Scientist: The target is a nitroreductase/quinone reductase family protein from Miltoncostaea, possibly just one domain of it, and the binder is a nanobody.

Target sequence: MGMDFTGWNRAVIEEFRANGGHVEEFATRPLVILHSVGAKSGKERLNPLMHLKEDGAIVVFASRAGEDAHPDWYYNVKANPEVEVELGDRTVRGRAEEVTGDERDRIWEEMKTKYPQFAEYEAATSRVIPVVRIHLQG

Starting nanobody: QVQLQESGGGLVQPGGSLRLSCAASGSVDIGLIMGWYRQAPGKQRELVAAISRTGLTEYADSVKGRFTISRDNAKNTVYLQMNSLKPEDTAVYYCTAADPLLRIQYWGQGTQVTVSS

Modelled complex:
């Protein structure tokens, strides 16, 4: 890819925190901030992610176009499923669980219907995008 | 889906200037990062400049101080002002747009820039 998204991620997180979860660039694609523990480094990692809401949970998607591997946060939560999530107005603890089988496929179709960009992403990759449910404990 | 249309390439003498434009259409309301890559013969495609919807910029070291990226969000158009052009700037310049959340990247067809006496 070549583009460096590190400065962009930091700016998004700062705006998210300053405005109760509102980020102007993503008014139509609301975000959460996932806190995970780096599987190799042991350091806290922060990722702004699109999500679907469920009763008592959120669902996030390990999308990463142009790569043969899943995003680092996916491997982090597989190694350490105890996470924190910033929802905009609060930070809550959660436990990540990968969704598989028919349930994964149903949720994936819902995501593509709501955000057609995910269909474009799916068409551009050979990997099956992991679907991760985070059960919220707050 | 995003379609990108470049314009503004051509032949210019060393020390001259060109302005490249690239208009995006389609799913453009998703906060795309837009920019320019270039590819000289026999070389890998390299980043020239990128700009976020909110104006955060990145430049390759080789063009800093000579090139300026800007964008018009109302027109979904990115511009590259290329000043003090050198023969080593000769390349095909590709417009690109990226969805920074999904890391989906879209590419234009490219426009030739040739800096020669």
């Amino acid at each position: 890819m070549g583009m460096d998204f590190t400065g962009w991620n930091r700016a998004v997180i700062e705006e998210f925190r300053a405005n109760g979860g509102h980020v102007e660039e993503f008014a139509t694609r609301p975000l959460v901030i996932l806190h995970s523990v780096g599987a190799k480094s042991g350091k806290e990692r922060l990722n702004p992610l699109m999500h679907l809401k469920e009763d008592g949970a959120i669902v996030v998607f390990a999308s990463r176009a142009g790569e043969d591997a899943h995003p680092d946060w996916y491997y982090n939560v597989k190694a350490n499923p105890e996470v924190e999530v910033e929802l905009g107005d609060r930070t809550v603890r959660g436990r990540a669980e990968e969704v598989t089988g028919d349930e994964r496929d149903r949720i994936w179709e819902e995501m593509k219907t709501k955000y057609p960009q995910f269909a474009e992403y799916e068409a551009a990759t050979s990997r099956v995008i992991p679907v991760v449910r985070i059960h919220l404990q707050g | 889906q995003v379609q990108l249309q470049e314009s503004g390439g051509g032949l210019v003498q060393p020390g001259g200037s060109l302005r490249l434009s690239c208009a995006a259409s389609g799913s453009v309301d998703i906060g795309l990062i837009m920019g320019w890559y270039r590819q000289a013969p026999g070389k890998q495609r390299e980043l020239v400049a990128a700009i976020s919807r909110t104006g955060l910029t990145e430049y390759a070291d080789s063009v800093k101080g000579r090139f300026t990226i800007s964008r018009d969000n109302a027109k979904n158009t990115v511009y590259l002002q290329m000043n003090s052009l050198k023969p080593e700037d000769t390349a095909v310049y590709y417009c690109t747009a990226a969805d920074p959340l999904l890391r989906i990247q879209y590419w234009g067809q490219g426009t030739q820039v040739t800096v020669s006496s």

What is the site like?

Colleague: It combines helix residues such as Phe5, Trp8, Phe118 and Tyr121, strand residues Leu31 and Met50, and loops bearing Met3, Glu25, Phe26 and Arg29. All structures and binding outcomes here are computer predictions, not measurements. Numbering is sequential along each chain, with no antibody scheme. Changes are always in the binder, and residues with three-letter names are the target's unless called the binder's.

Scientist: The first step is S52F in CDR2, where the serine grazes Trp8 and Glu25. What happens?

Colleague: It ranks far lower than the start, with no reliable binding pose. There is probably too little room for a ring.

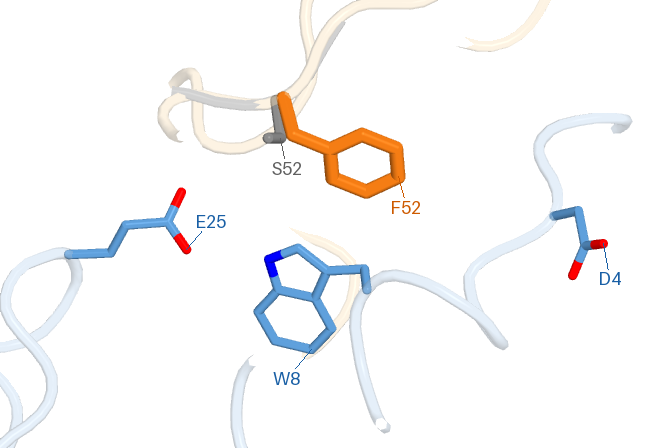
S52F overlaid on the earlier pose, with the old side chain gray, the new one orange, and target Asp4, Trp8 and Glu25 blue. In every panel, a dashed line is a polar contact in that particular model; the description keeps to bonds found in a majority of the models.

Scientist: What about L102R in CDR3? The leucine rests against Gln117 and Phe118 and shares a backbone hydrogen bond with Ala65.

Colleague: That ranks far worse, and its placement is uncertain. A charge likely suits this largely hydrophobic spot poorly.

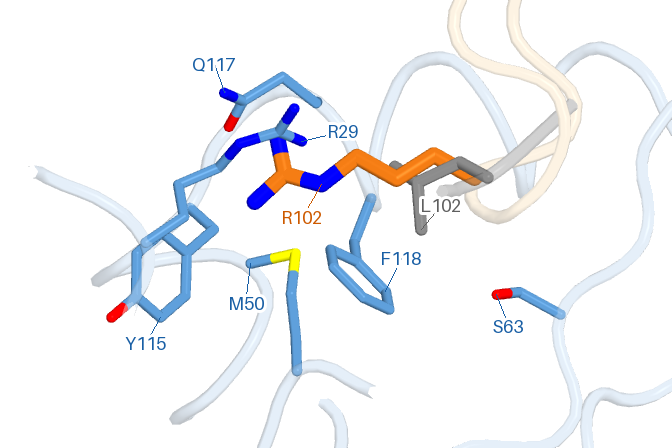
L102R overlaid on the earlier pose, near target Arg29, Met50, Gln117 and Phe118.

Scientist: Next come I33F in CDR1, A50Y in CDR2, and R103Y and Q105I in CDR3. The isoleucine contacts Met3, Phe5 and Trp8. The alanine meets Met3, which the glutamine brushes, and the arginine lies against Phe5, near the like-charged Arg64.

Colleague: The set ranks lower and yields no dependable pose. Larger rings may crowd the area around Met3, but no single change can be blamed.

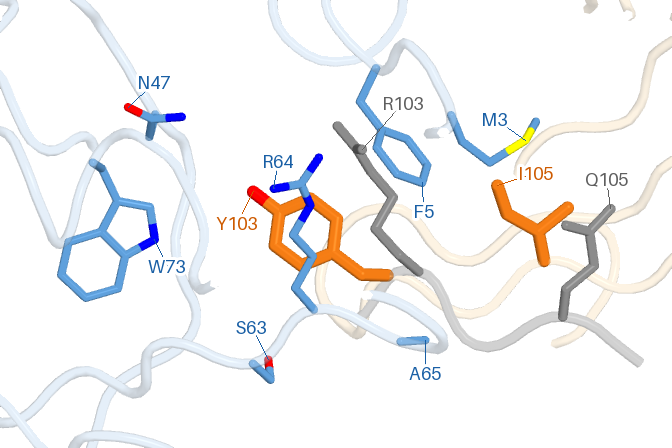
R103Y and Q105I with target Met3, Phe5 and Arg64.

Scientist: And I30V, D99S, L102F and R103K? The CDR1 isoleucine touches Arg29, and the CDR3 aspartate forms a salt bridge with it. The leucine sits by Gln117 and Phe118, the arginine by Phe5.

Colleague: This also ranks worse, without a trustworthy pose. Serine cannot balance the charge of Arg29, which may contribute.

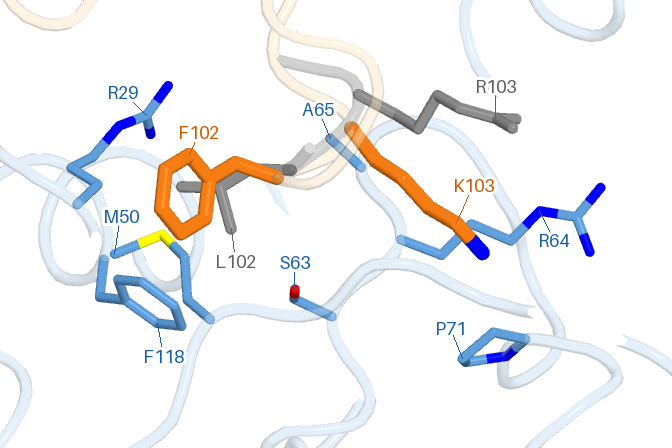
L102F and R103K overlaid on the earlier pose, near target Met50, Arg64 and Phe118.

Scientist: How do I30T, S52N, R53W and P100Q fare? The isoleucine meets Arg29, the serine skims Trp8, the CDR2 arginine's backbone bonds to Glu25, and the CDR3 proline leans on Phe5 and Trp8.

Colleague: They rank far lower. With no clear pose, contacts cannot explain why. The start remains the working design.

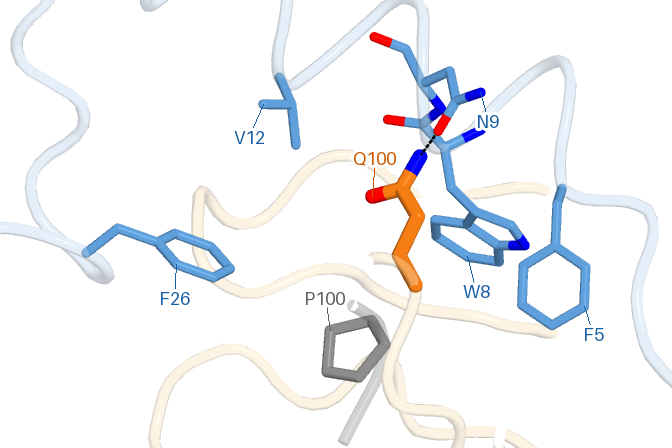
P100Q with target Phe5, Trp8, Asn9 and Phe26.

Scientist: What of Q105F, at the CDR3 glutamine that only brushes Met3?

Colleague: It ranks higher and becomes the working design. The ring lies against Met3 and Phe5, and the binder's Ala98 also reaches Met3. Covering this greasy patch apparently outweighs losing some CDR2 contact with Glu25.

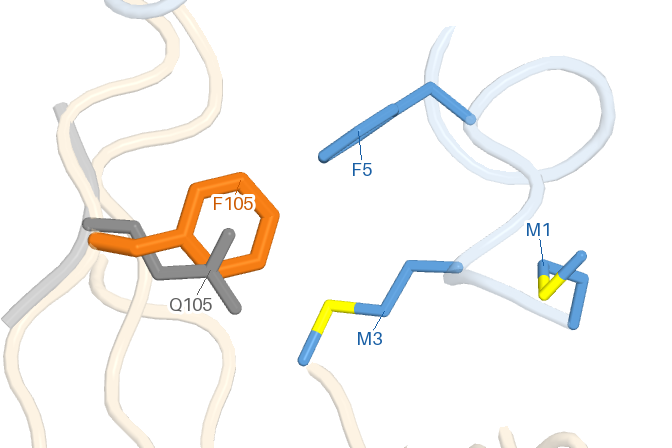
Q105F with target Met1, Met3 and Phe5.

Scientist: Now take S52D, L56A and E58A in CDR2, with L101I in CDR3. The serine grazes Trp8, the binder's Leu56 rests on it, and the glutamate touches Met3 and bonds to the Asp4 backbone. The binder's Leu101 nestles among Trp8, Phe26, Leu31 and Met50.

Colleague: The result ranks far worse and cannot be placed reliably. Trimming side chains while reshaping a well-surrounded leucine plausibly costs too much contact.

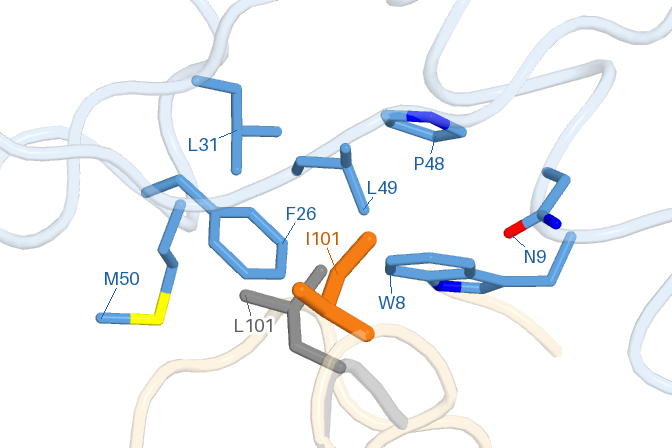
L101I with target Trp8, Phe26, Leu31 and Met50.

Scientist: And D99F alone, at the aspartate paired with Arg29?

Colleague: It ranks far lower, with no settled pose. Phenylalanine cannot form the salt bridge, and neither could the earlier serine, so the charge probably matters.

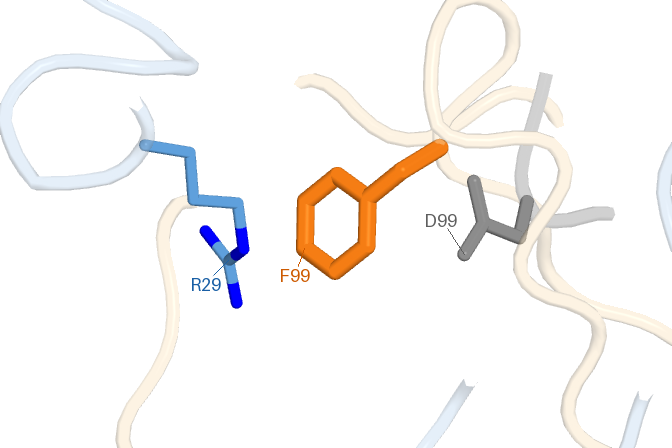
D99F with target Arg29.

Scientist: Suppose I33F, E58Y, P100R and I104W come together. The binder's Ile33 and Pro100 both touch Phe5 and Trp8, its Glu58 meets Met3 and Asp4, and its Ile104, in CDR3, contacts Tyr121.

Colleague: That combination ranks far worse and leaves the pose unresolved. Every replacement is bigger, so crowding is a reasonable guess.

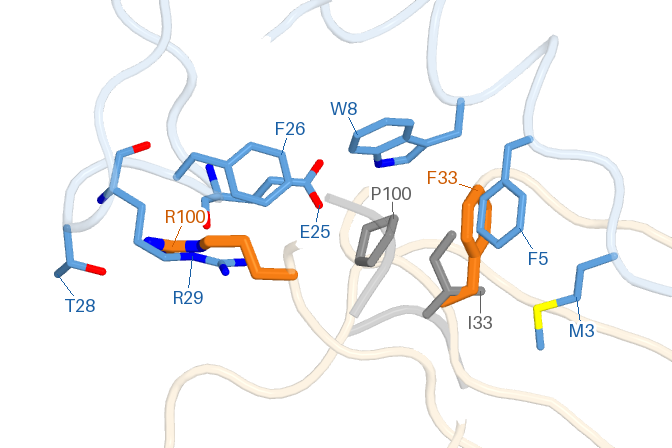
I33F and P100R overlaid on the earlier pose, near target Phe5, Trp8, Phe26 and Arg29.

Scientist: What about R53W with I104L? The arginine lies against Glu25, the isoleucine against Tyr121.

Colleague: The pair ranks better, and both join the working design. Tryptophan keeps the Glu25 contact, while leucine meets Ala65 and Glu120. In CDR1, the binder's Asp29 gains a salt bridge to Arg29, its Gly31 gains a backbone bond to Glu25, and its Ile30 reaches Phe26 but loses a backbone bond to Arg29. A better seated CDR1 may explain the gain, though neither change is isolated.

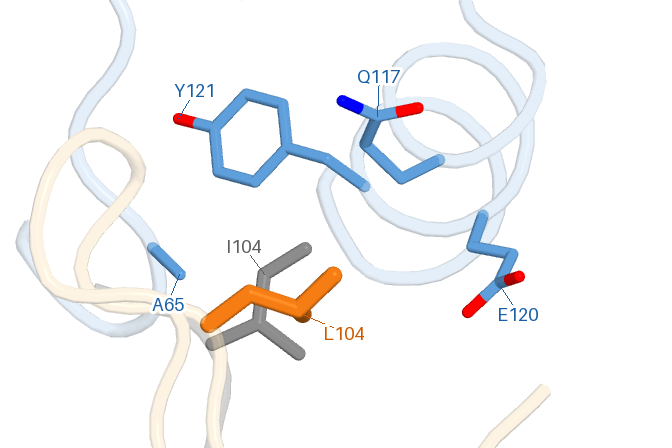
I104L with target Ala65, Gln117, Glu120 and Tyr121.

Scientist: The next step combines E58K, P100Q, L102I and R103G. The glutamate bonds to the Asp4 backbone, and the proline touches Phe5, Trp8 and Phe26. The leucine contacts Ala65, Gln117 and Phe118, and the arginine sits on Phe5 near Arg64.

Colleague: This ranks higher, and the whole set enters the working design. Lysine lies along Trp8, and glutamine hydrogen-bonds to Asn9 while keeping Phe5 and Phe26. Isoleucine fits among Met50, Gln117, Phe118 and Tyr121, its backbone bonding to Ser63. Glycine makes little contact but removes a positive charge beside Arg64. Some contact with Met3 goes. Fuller packing, the Asn9 bond and reduced repulsion could all contribute.

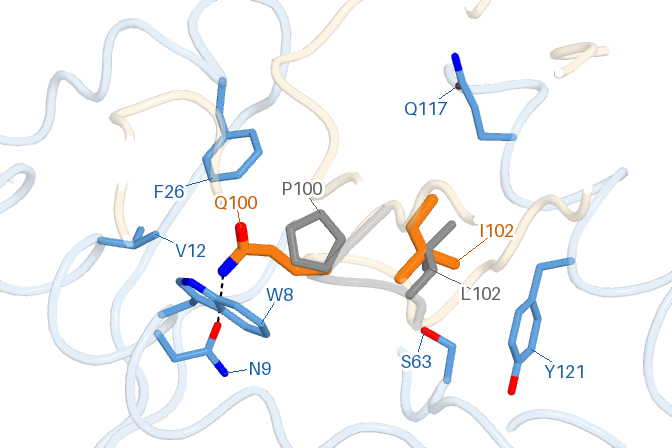
L102I and P100Q with target Asn9, Phe26, Ser63, Gln117 and Tyr121.

Scientist: Then what does Q100S do? That glutamine touches Phe5 and Phe26 and bonds to Asn9.

Colleague: Serine ranks lower. Of those partners it keeps only Phe5, probably because it is too short to reach the others.

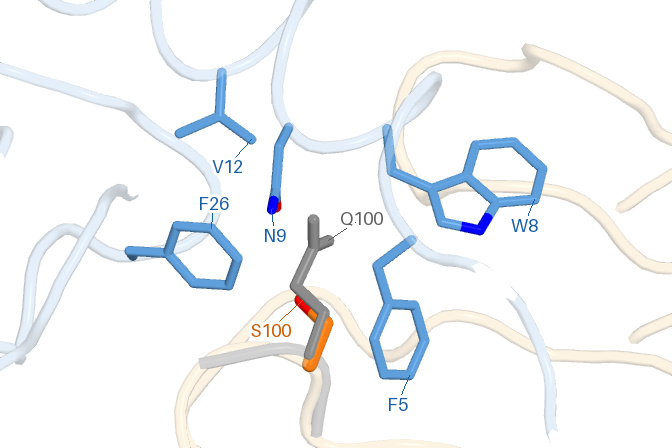
Q100S with target Phe5, Asn9 and Phe26.

Scientist: And L56V? The leucine contacts Trp8 and makes a backbone hydrogen bond to it.

Colleague: It ranks about level, so the working design keeps leucine. Valine preserves both interactions, which suggests a slightly smaller hydrophobic side chain is enough.

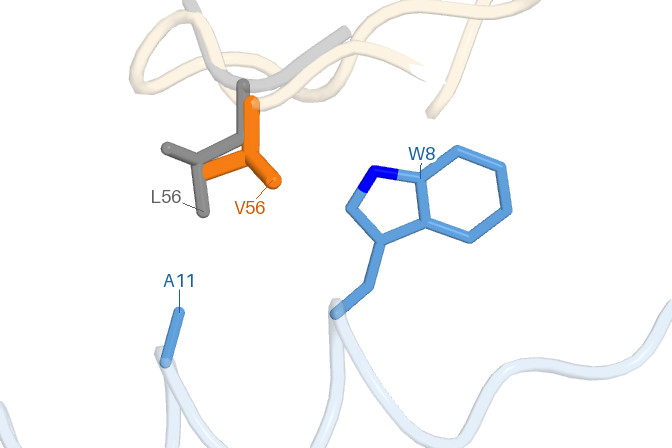
L56V with target Trp8 and Ala11.

Scientist: Consider D29N, L56H, L101R and G103I. The aspartate bonds to Thr28 and Gln117 and pairs with Arg29. The binder's Leu56 meets Trp8, and its Leu101 meets Phe26, Arg29, Leu31 and Met50. The glycine skims Phe5, Arg64, Ala65 and Tyr121.

Colleague: Together they rank far lower, with no credible pose. Putting arginine in a hydrophobic pocket beside Arg29, while removing a salt bridge, is a likely cause.

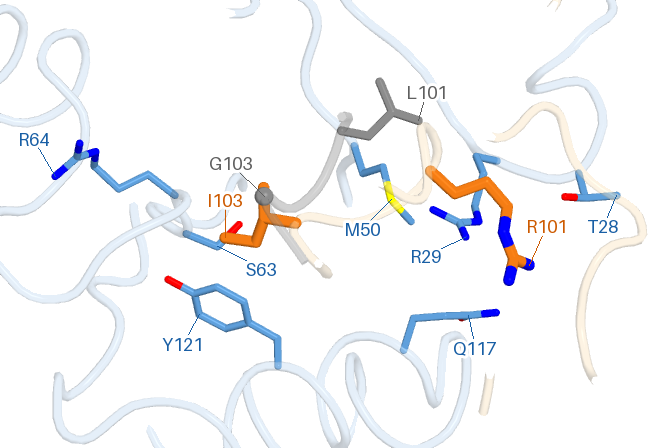
L101R and G103I overlaid on the earlier pose, near target Arg29, Met50, Arg64 and Tyr121.

Scientist: How about D29S with S52V? That aspartate holds Thr28, Arg29 and Gln117, and the serine now rests against Trp8.

Colleague: The pair ranks far worse, and the pose shifts. The new serine bonds to the Glu25 backbone instead, valine touches Phe5 and Trp8, and the binder's Ile30 leaves Phe26 and Arg29. Either the lost charge or the added bulk could be displacing CDR1.

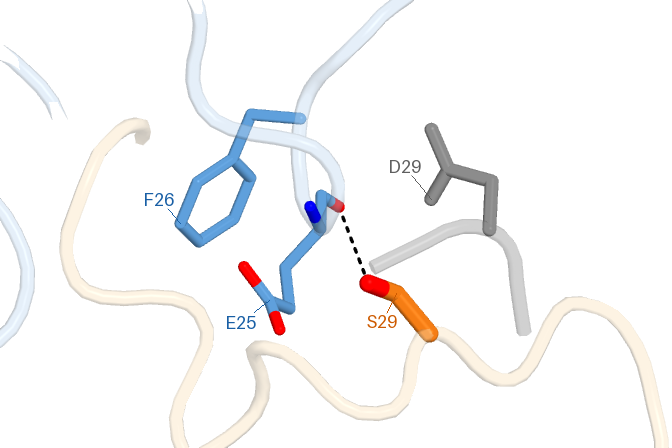
D29S, with the old binder overlaid on the new pose, near target Glu25 and Phe26.

Scientist: What happens with D29Q, L101Y, I102K and Y106P? The aspartate pairs with Arg29, the leucine and isoleucine both touch Met50 and nearby aromatic rings, and the CDR3 tyrosine hydrogen-bonds to Glu120.

Colleague: They rank far lower, and no pose is convincing. Lost polar partners, a bulky ring and a charge among hydrophobic residues are all possible reasons.

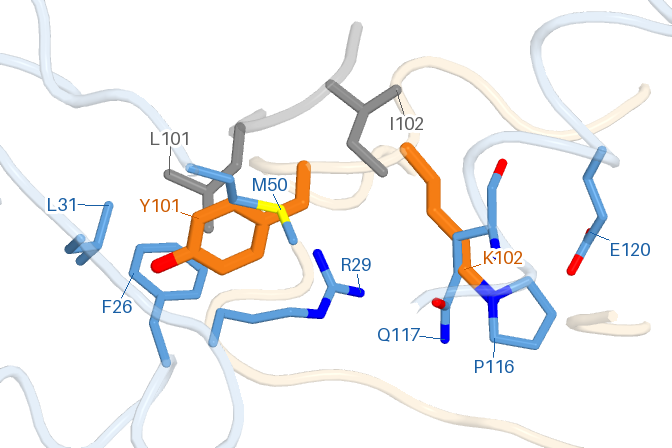
L101Y and I102K overlaid on the earlier pose, near target Phe26, Leu31, Met50 and Gln117.

Scientist: And I102W alone, where isoleucine sits among Met50, Gln117, Phe118 and Tyr121?

Colleague: Tryptophan ranks far worse. It still reaches Met50, Phe118 and Tyr121 and makes a backbone bond with Ala65, but CDR1 loses its bonds to Thr28, and the binder's Ile30 leaves Phe26. The large ring seems to fit only at that loop's expense.

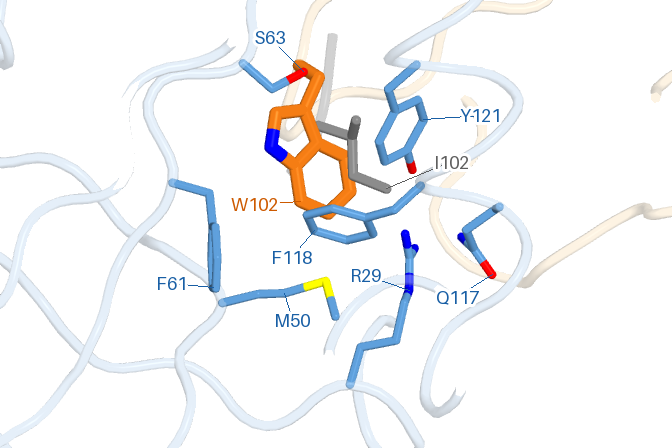
I102W with target Met50, Ser63, Phe118 and Tyr121.

Scientist: What about G31P in CDR1? The glycine shares a backbone hydrogen bond with Glu25.

Colleague: It ranks lower. Proline touches Glu25 and Phe26, but that bond goes, and the binder's Asp29 loses its links to Thr28 and Arg29. Proline is rigid and has no backbone NH, which probably disturbs the loop.

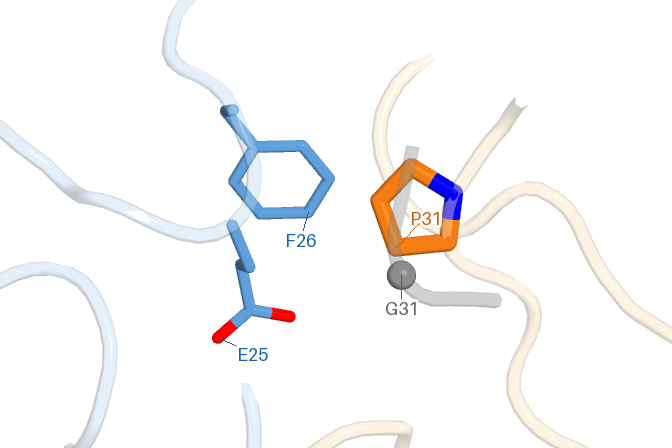
G31P with target Glu25 and Phe26.

Scientist: Which design comes out best overall?

Colleague: The one carrying R53W, E58K, P100Q, L102I, R103G, I104L and Q105F. It ranks far higher than the start in predicted binding, and its interface is modelled with confidence.

Final sequence: QVQLQESGGGLVQPGGSLRLSCAASGSVDIGLIMGWYRQAPGKQRELVAAISWTGLTKYADSVKGRFTISRDNAKNTVYLQMNSLKPEDTAVYYCTAADQLIGLFYWGQGTQVTVSS

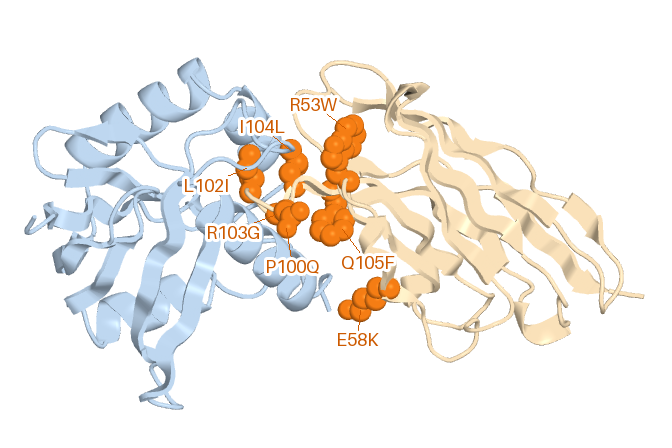
The final complex, with the target pale blue, the binder pale orange, and side chains that differ from the start as orange spheres.

Scientist: So what does this target want from a binder?

Colleague: The predictions favor a CDR3 with medium-sized aliphatic side chains at 101 and 102, against the hydrophobic surface around Met50, and a phenylalanine at 105 over Met3 and Phe5. They prefer glutamine to serine at 100, where it reaches Asn9. They also favor aspartates at binder positions 29 and 99 to pair with Arg29, glycine at 31, and a small residue at 52. Leucine or valine serves at 56 against Trp8.

They disfavor arginine or tryptophan at 102, phenylalanine at 52 or 99, and proline at 31. Replacing the binder's Asp29 or Leu101 also looks risky, though that evidence comes only from combined changes.